Client: What surface of the target does this nanobody cover?

Consultant: A patch of loops and strand on a phytocyanin domain-containing protein from Marchantiales, where acidic side chains surround a tyrosine, an alanine and a threonine. All structures and binding outcomes here are computed, not measured.

Client: The target sequence is: MESWRKMSSAVLVVMMFIGFSNAFPYQLFHQDLVVGGDAGWRVGYDYKSWGNEVPVRVGDILEFRYTIGEHTLTLLKSREAFDKCDMSDPVEEYEDGDTRIELTKPGWMYFVDAYGDHCDIGVKMAIKVAP

The starting nanobody is: EVQLQASGGGLVQPGGSLRLSCAASGITGTIFRMSWYRQAPGKQREVVATINRKGTINYQDSVEGRFTISRDMAKNTVYLQMNSLKPEDTAVYFCNADIRRRRIDSYWGQGTQVTVSS

A model of the two together, with the target as the first chain:
């Protein structure tokens, strides 16, 4: 409570000095979220619950942290590809171990670990992006 | 059927050099990444160097500056130039290819022994 009030006061002062109109950029209030928190992107974490319970919106950044050579990140086109773990026609593929995804439009996004059987055993996340 | 054929291992003195090669055949789909791993007696297999389809290279810290991974895309072959070899580099070296069809699967070659001793 007390630390929140102190933070809110500093944020209000900065906003007043900037003098923004009703077109205030939402980029100033975006979230940077590590998918899975401290667990990162690994076998055995409940990403279904994370994806359903963590509110995200356009302008937020999702960060996926994983060991190179043990996991990957693949963005799929559809719920069908996601449910079937069919990575034959991906939107994007990443293997850099620390992948940051900016959410640019509302709607469902489908993330899977395309490595081996990881998608089939639950290293996958469907998340709905709010406007 | 995907097959990986590794070669180039041997016995070398400390400070010496070896060049490993690994040719992939029977490829269907997209080679997503090719890698060298090594396994010393009593230890877990560990990644040494990787090169992905975009040409991005990563090295284990202990080999960076001494080892160089490269590839010939026309031959589906990956190389590991190993310079300034140390006794700690003694291990069986394995090549690996990650190939995407419906999903990414790993394929492994037979190991090739590298021994660094005086």
């Amino acid at each position: 409570m007390e630390s929140w009030r102190k933070m809110s006061s500093a944020v209000l002062v900065v906003m007043m000095f900037i003098g923004f109109s009703n077109a205030f950029p939402y980029q100033l209030f975006h979230q940077d979220l590590v998918v899975g928190g401290d667990a990162g992107w690994r076998v055995g974490y409940d990403y279904k619950s994370w994806g359903n319970e963590v509110p995200v919106r356009v302008g937020d950044i999702l960060e996926f942290r994983y060991t190179i050579g043990e996991h990957t990140l693949t963005l799929l086109k559809s719920r069908e590809a996601f449910d079937k773990c069919d990575m034959s026609d991906p939107v994007e593929e990443y293997e850099d171990g620390d992948t940051r995804i900016e959410l640019t439009k509302p709607g469902w996004m489908y993330f899977v670990d395309a490595y081996g059987d990881h998608c089939d055993i639950g290293v996958k996340m469907a998340i709905k992006v709010a406007p | 059927e995907v097959q990986l054929q590794a070669s180039g291992g041997g016995l070398v003195q400390p400070g010496g050099s070896l060049r490993l090669s690994c040719a992939a055949s029977g490829i269907t789909g997209t080679i997503f990444r090719m890698s060298w791993y090594r396994q010393a007696p009593g230890k877990q297999r560990e990644v040494v160097a990787t090169i992905n389809r975009k040409g991005t290279i990563n090295y284990q810290d202990s080999v960076e500056g001494r080892f160089t991974i490269s590839r010939d895309m026309a031959k589906n072959t990956v190389y590991l130039q190993m310079n300034s070899l140390k006794p700690e580099d003694t291990a069986v070296y394995f090549c690996n290819a990650d190939i995407r069809r419906r999903r990414i699967d790993s394929y492994w070659g037979q190991g090739t022994q590298v021994t660094v001793s005086s």

Numbering runs sequentially along each chain, with no antibody scheme. How do the binder changes F32->W and R33->E, in CDR1, affect the favourability of binding?

Consultant: It is predicted to go down. F32 rests against target T72, E93 and E95, while R33 grazes target G69 and E95. The mutant has no reliable pose. Tryptophan may be too bulky, or glutamate may repel the acidic surface. The starting design remains the current lead.

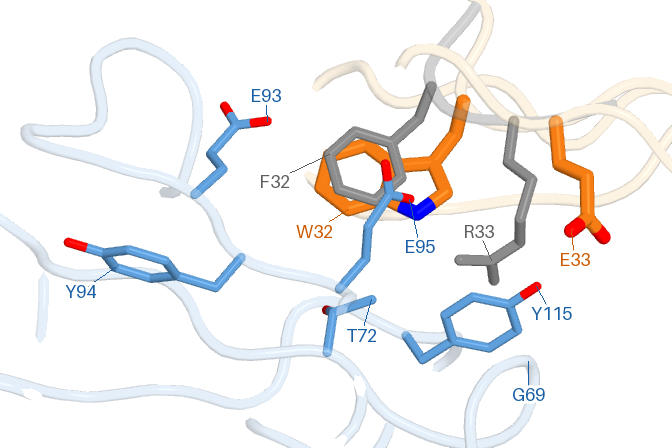
F32->W and R33->E near target T72, E93 and E95, with old side chains gray, new ones orange and target residues blue. Only one of the repeated predictions is pictured each time, with dashes for its possible hydrogen bonds; the description keeps to bonds found in a majority of the models.

Client: Can a mutant with D98->N and R102->Y, in CDR3, out-bind the current lead?

Consultant: No, it is predicted to fall short. D98 lies against target Y115, and R102 has a salt bridge to target D86 and a backbone hydrogen bond with target M87. With both charges removed, no convincing complex emerges, and neither change can be singled out.

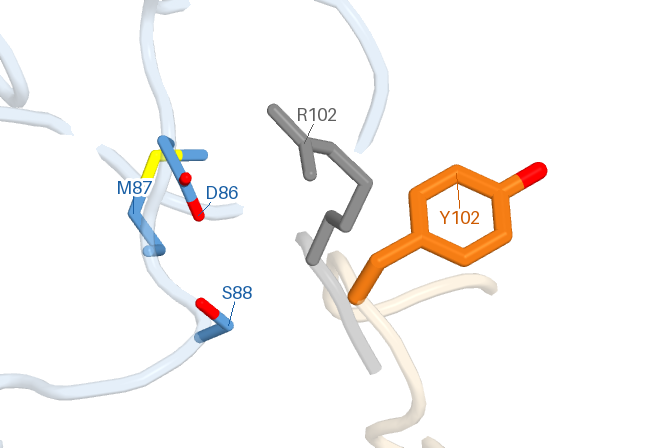
R102->Y, overlaid on the earlier pose, near target D86, M87 and S88.

Client: What would you expect from R102->P alone?

Consultant: Expect stronger binding, probably. Proline gives up the salt bridge and backbone bond to nestle against target M87 and S88. Binder R103 gains contact with target M87 and a hydrogen bond to the target's G116 backbone, though binder R100 lets go of target S88 and P90. Proline may stiffen CDR3 in a useful shape. This becomes the current lead.

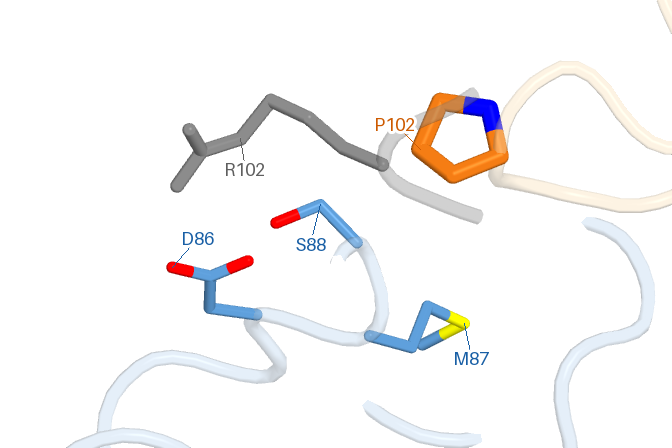
R102->P beside target D86, M87 and S88.

Client: What happens to the favourability of binding with R53->H in CDR2 and I104->M in CDR3?

Consultant: It drops sharply in the prediction. In the current lead, R53 pairs with target E95. I104 sits against target T72, A114 and Y115, its backbone hydrogen-bonded to target A114 and G116. The mutant cannot be placed with confidence, perhaps through lost charge pairing, a poorer fit of flexible methionine, or both.

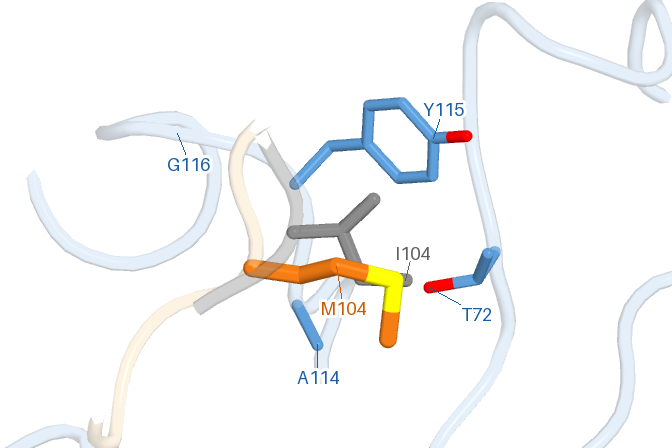
I104->M among target T72, A114, Y115 and G116.

Client: Can R53->S, with S106->T in CDR3, beat the current lead?

Consultant: Yes, it is predicted to. S53 loses the salt bridge to target E95 and has no lasting contact, while T106 only brushes target Y115, as serine does. Binder R100 and I104 also shed some contact, so the contacts don't explain the gain. Both changes carry forward, with neither credited alone.

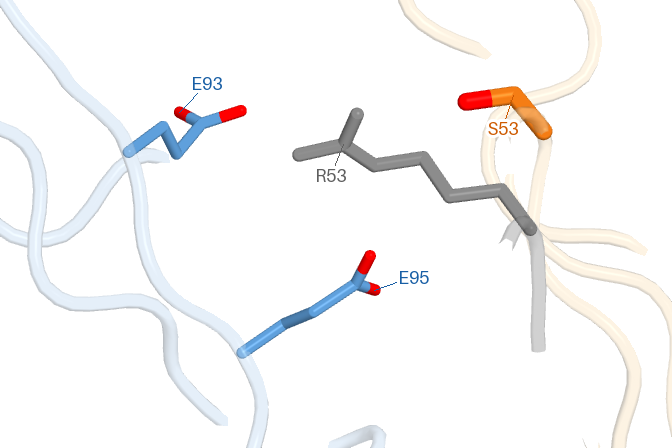
R53->S near target E93 and E95.

Client: What should I expect from N52->V in CDR2?

Consultant: Expect much weaker binding. N52 leans on target E95 and hydrogen-bonds to it, whereas the mutant finds no dependable pose. Valine's branched, nonpolar side chain may fit badly beside that carboxylate.

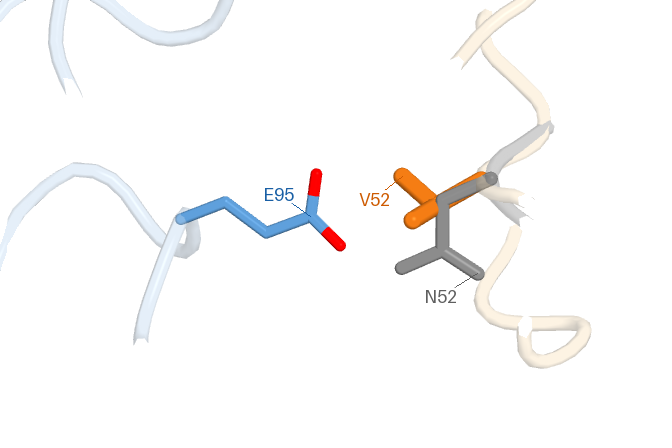
N52->V, overlaid on the earlier pose, beside target E95.

Client: How does binding respond to F32->Y with N52->Q?

Consultant: Its computed favourability falls a long way. Y32 keeps contact with target T72 and E95 but loses target E93, which binder R100 now rests against. Q52 still touches target E95, hydrogen-bonding to its backbone. Both side chains grow, so crowding is plausible, but their effects can't be separated.

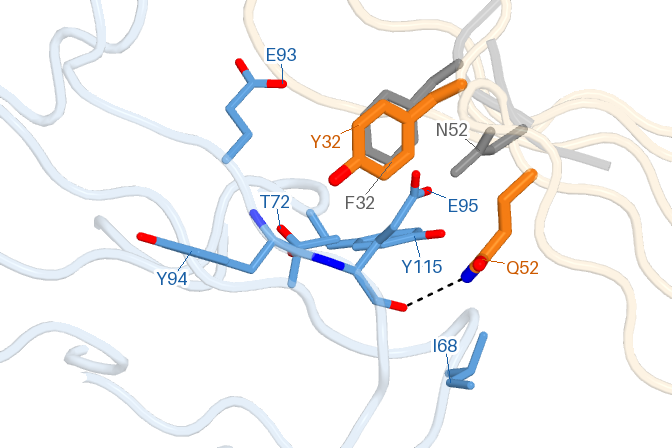
F32->Y and N52->Q near target T72, E93 and E95.

Client: Can T106->A out-bind the current lead?

Consultant: No, it is predicted to fall far short. T106 only skims target Y115, while alanine settles against it. Binder K54 also gains a salt bridge to target E92, and binder R100 a hydrogen bond to the target's M87 backbone. These contacts don't account for the loss.

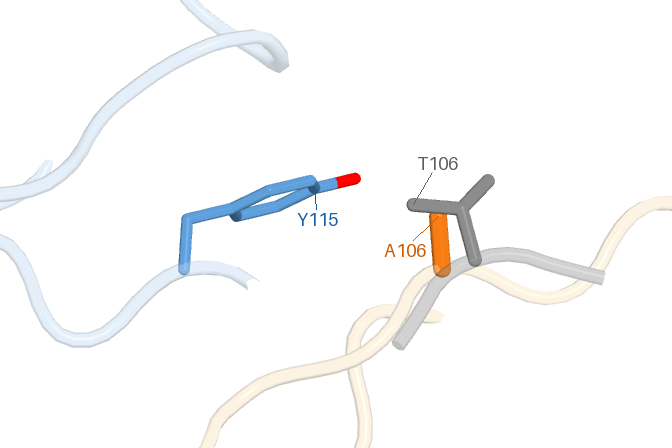
T106->A beside target Y115.

Client: What would you expect if N52->R were applied?

Consultant: Expect far weaker binding, likely. Arginine could in principle replace asparagine's hydrogen bond to target E95 with a salt bridge, yet no credible pose results. Lack of room may outweigh the complementary charge.

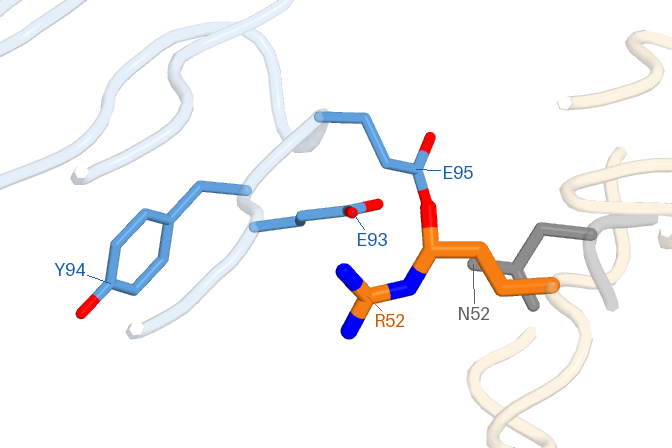
N52->R near target E93, Y94 and E95.

Client: How is the favourability of binding affected by F32->S with R103->G in CDR3?

Consultant: It is predicted to go down steeply. Serine removes the ring covering target T72, E93 and E95. Glycine removes an arginine that touches target M87, hydrogen-bonds to the target's G116 backbone and pairs with target D120. Either loss could explain why the mutant has no settled pose.

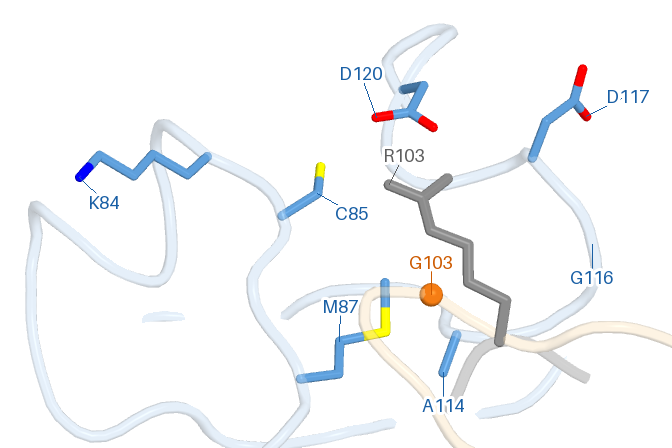
R103->G near target M87, G116 and D120.

Client: Can D98->W outdo the current lead?

Consultant: No, its predicted binding is much weaker. D98 now both touches and hydrogen-bonds to target Y115. The mutant yields no trustworthy complex, suggesting that a large indole cannot stand in for this small hydrogen-bond acceptor.

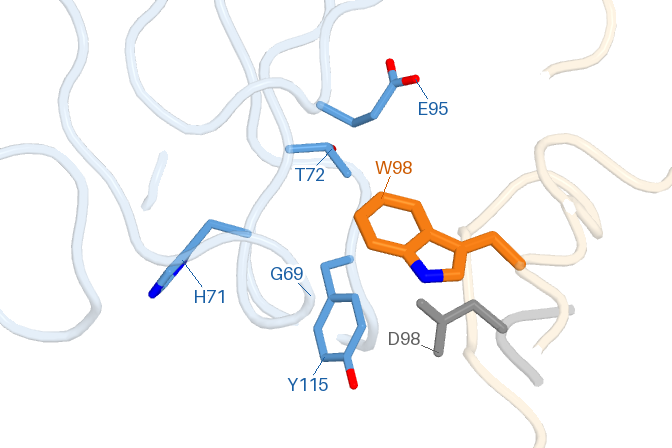
D98->W near target H71, T72 and Y115.

Client: What do you expect from N52->H?

Consultant: Expect a large loss of binding. Asparagine's hydrogen bond to target E95 gives way to an uncertain pose. Histidine can form hydrogen bonds too, so its bulkier ring is the likelier problem.

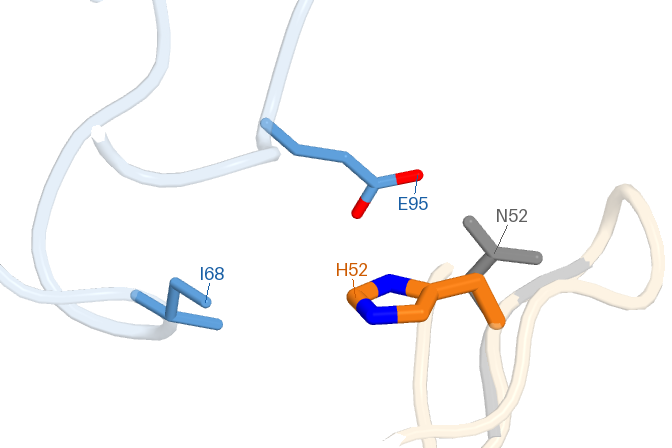
N52->H, overlaid on the earlier pose, near target I68 and E95.

Client: How does N52->G affect the favourability of binding?

Consultant: It goes up in the prediction. Glycine loses the hydrogen bond and hardly reaches target E95, but binder S53 now bonds to that glutamate through both backbone and side chain, and binder K54 pairs with target E92. Removing the side chain may give CDR2 the room or flexibility to engage through its neighbours. This is now the current lead.

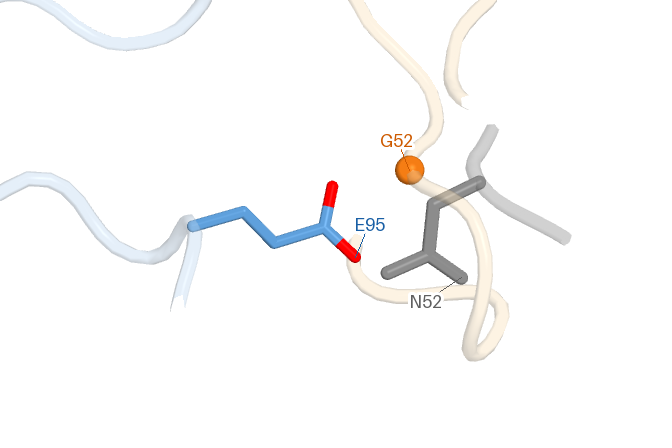
N52->G beside target E95.

Client: Can F32->H out-bind it?

Consultant: No, it is predicted to trail badly. Histidine retains contact with target T72 and E95 but not E93. Binder S53 loses a hydrogen bond to target E95, although binder R33 gains contact with target I68. The smaller, more polar ring seems to cover this patch less well.

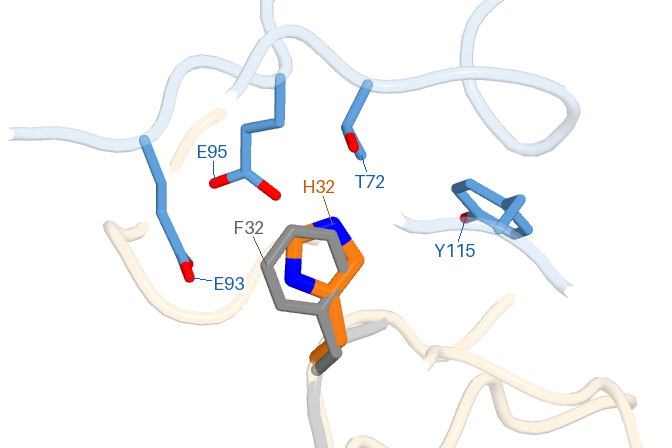
F32->H near target T72, E93 and E95.

Client: What would you expect of G52->F?

Consultant: Expect much weaker binding, probably. Glycine sits at the edge of contact with target E95, and phenylalanine leaves no reliable pose. That again suggests a position with little room.

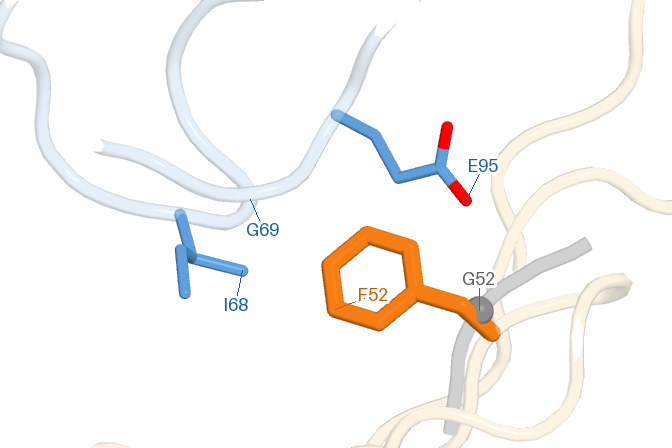
G52->F near target I68, G69 and E95.

Client: What does I104->T do to the favourability of binding?

Consultant: It is predicted to fall sharply. I104 lies against target A114 and Y115, with backbone hydrogen bonds to target A114 and G116. Threonine could offer the same backbone groups, yet the mutant has no clear pose, so isoleucine's nonpolar shape probably matters.

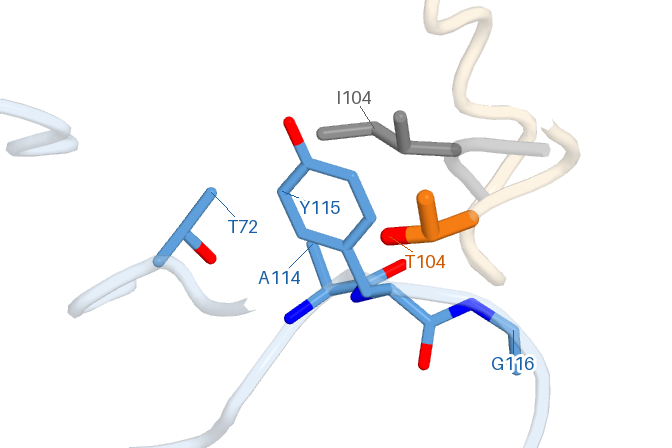
I104->T, overlaid on the earlier pose, near target A114, Y115 and G116.

Client: Which design comes out best overall?

Consultant: The one carrying N52->G, R53->S, R102->P and S106->T. It is predicted to bind far better than the start, with a confidently modelled interface. Its sequence is: EVQLQASGGGLVQPGGSLRLSCAASGITGTIFRMSWYRQAPGKQREVVATIGSKGTINYQDSVEGRFTISRDMAKNTVYLQMNSLKPEDTAVYFCNADIRRPRIDTYWGQGTQVTVSS

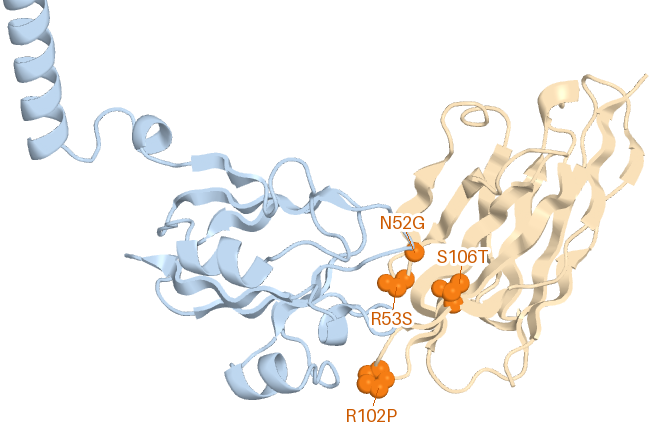
The final complex, with the target pale blue, the binder pale orange and side chains that differ from the start as orange spheres.

Client: So what does this target want from a binder?

Consultant: The predictions favour nonpolar packing flanked by well-placed charges. Binder F32 covers target T72, E93 and E95, while binder I104 fits against target A114 and Y115 and bonds to the target backbone. Binder D98 hydrogen-bonds to target Y115. Around them, binder R33, K54, R100 and R103 pair with target E95, E92, E93 and D120, respectively.

They also favour small residues in CDR2, with binder G52 next to S53, which bonds to target E95. In CDR3 they favour binder P102 against target M87 and S88, and threonine over alanine at 106, for unclear reasons. They disfavour bulky or branched side chains at binder position 52, even a positively charged one, along with histidine at 32, tryptophan at 98 and polar threonine at 104.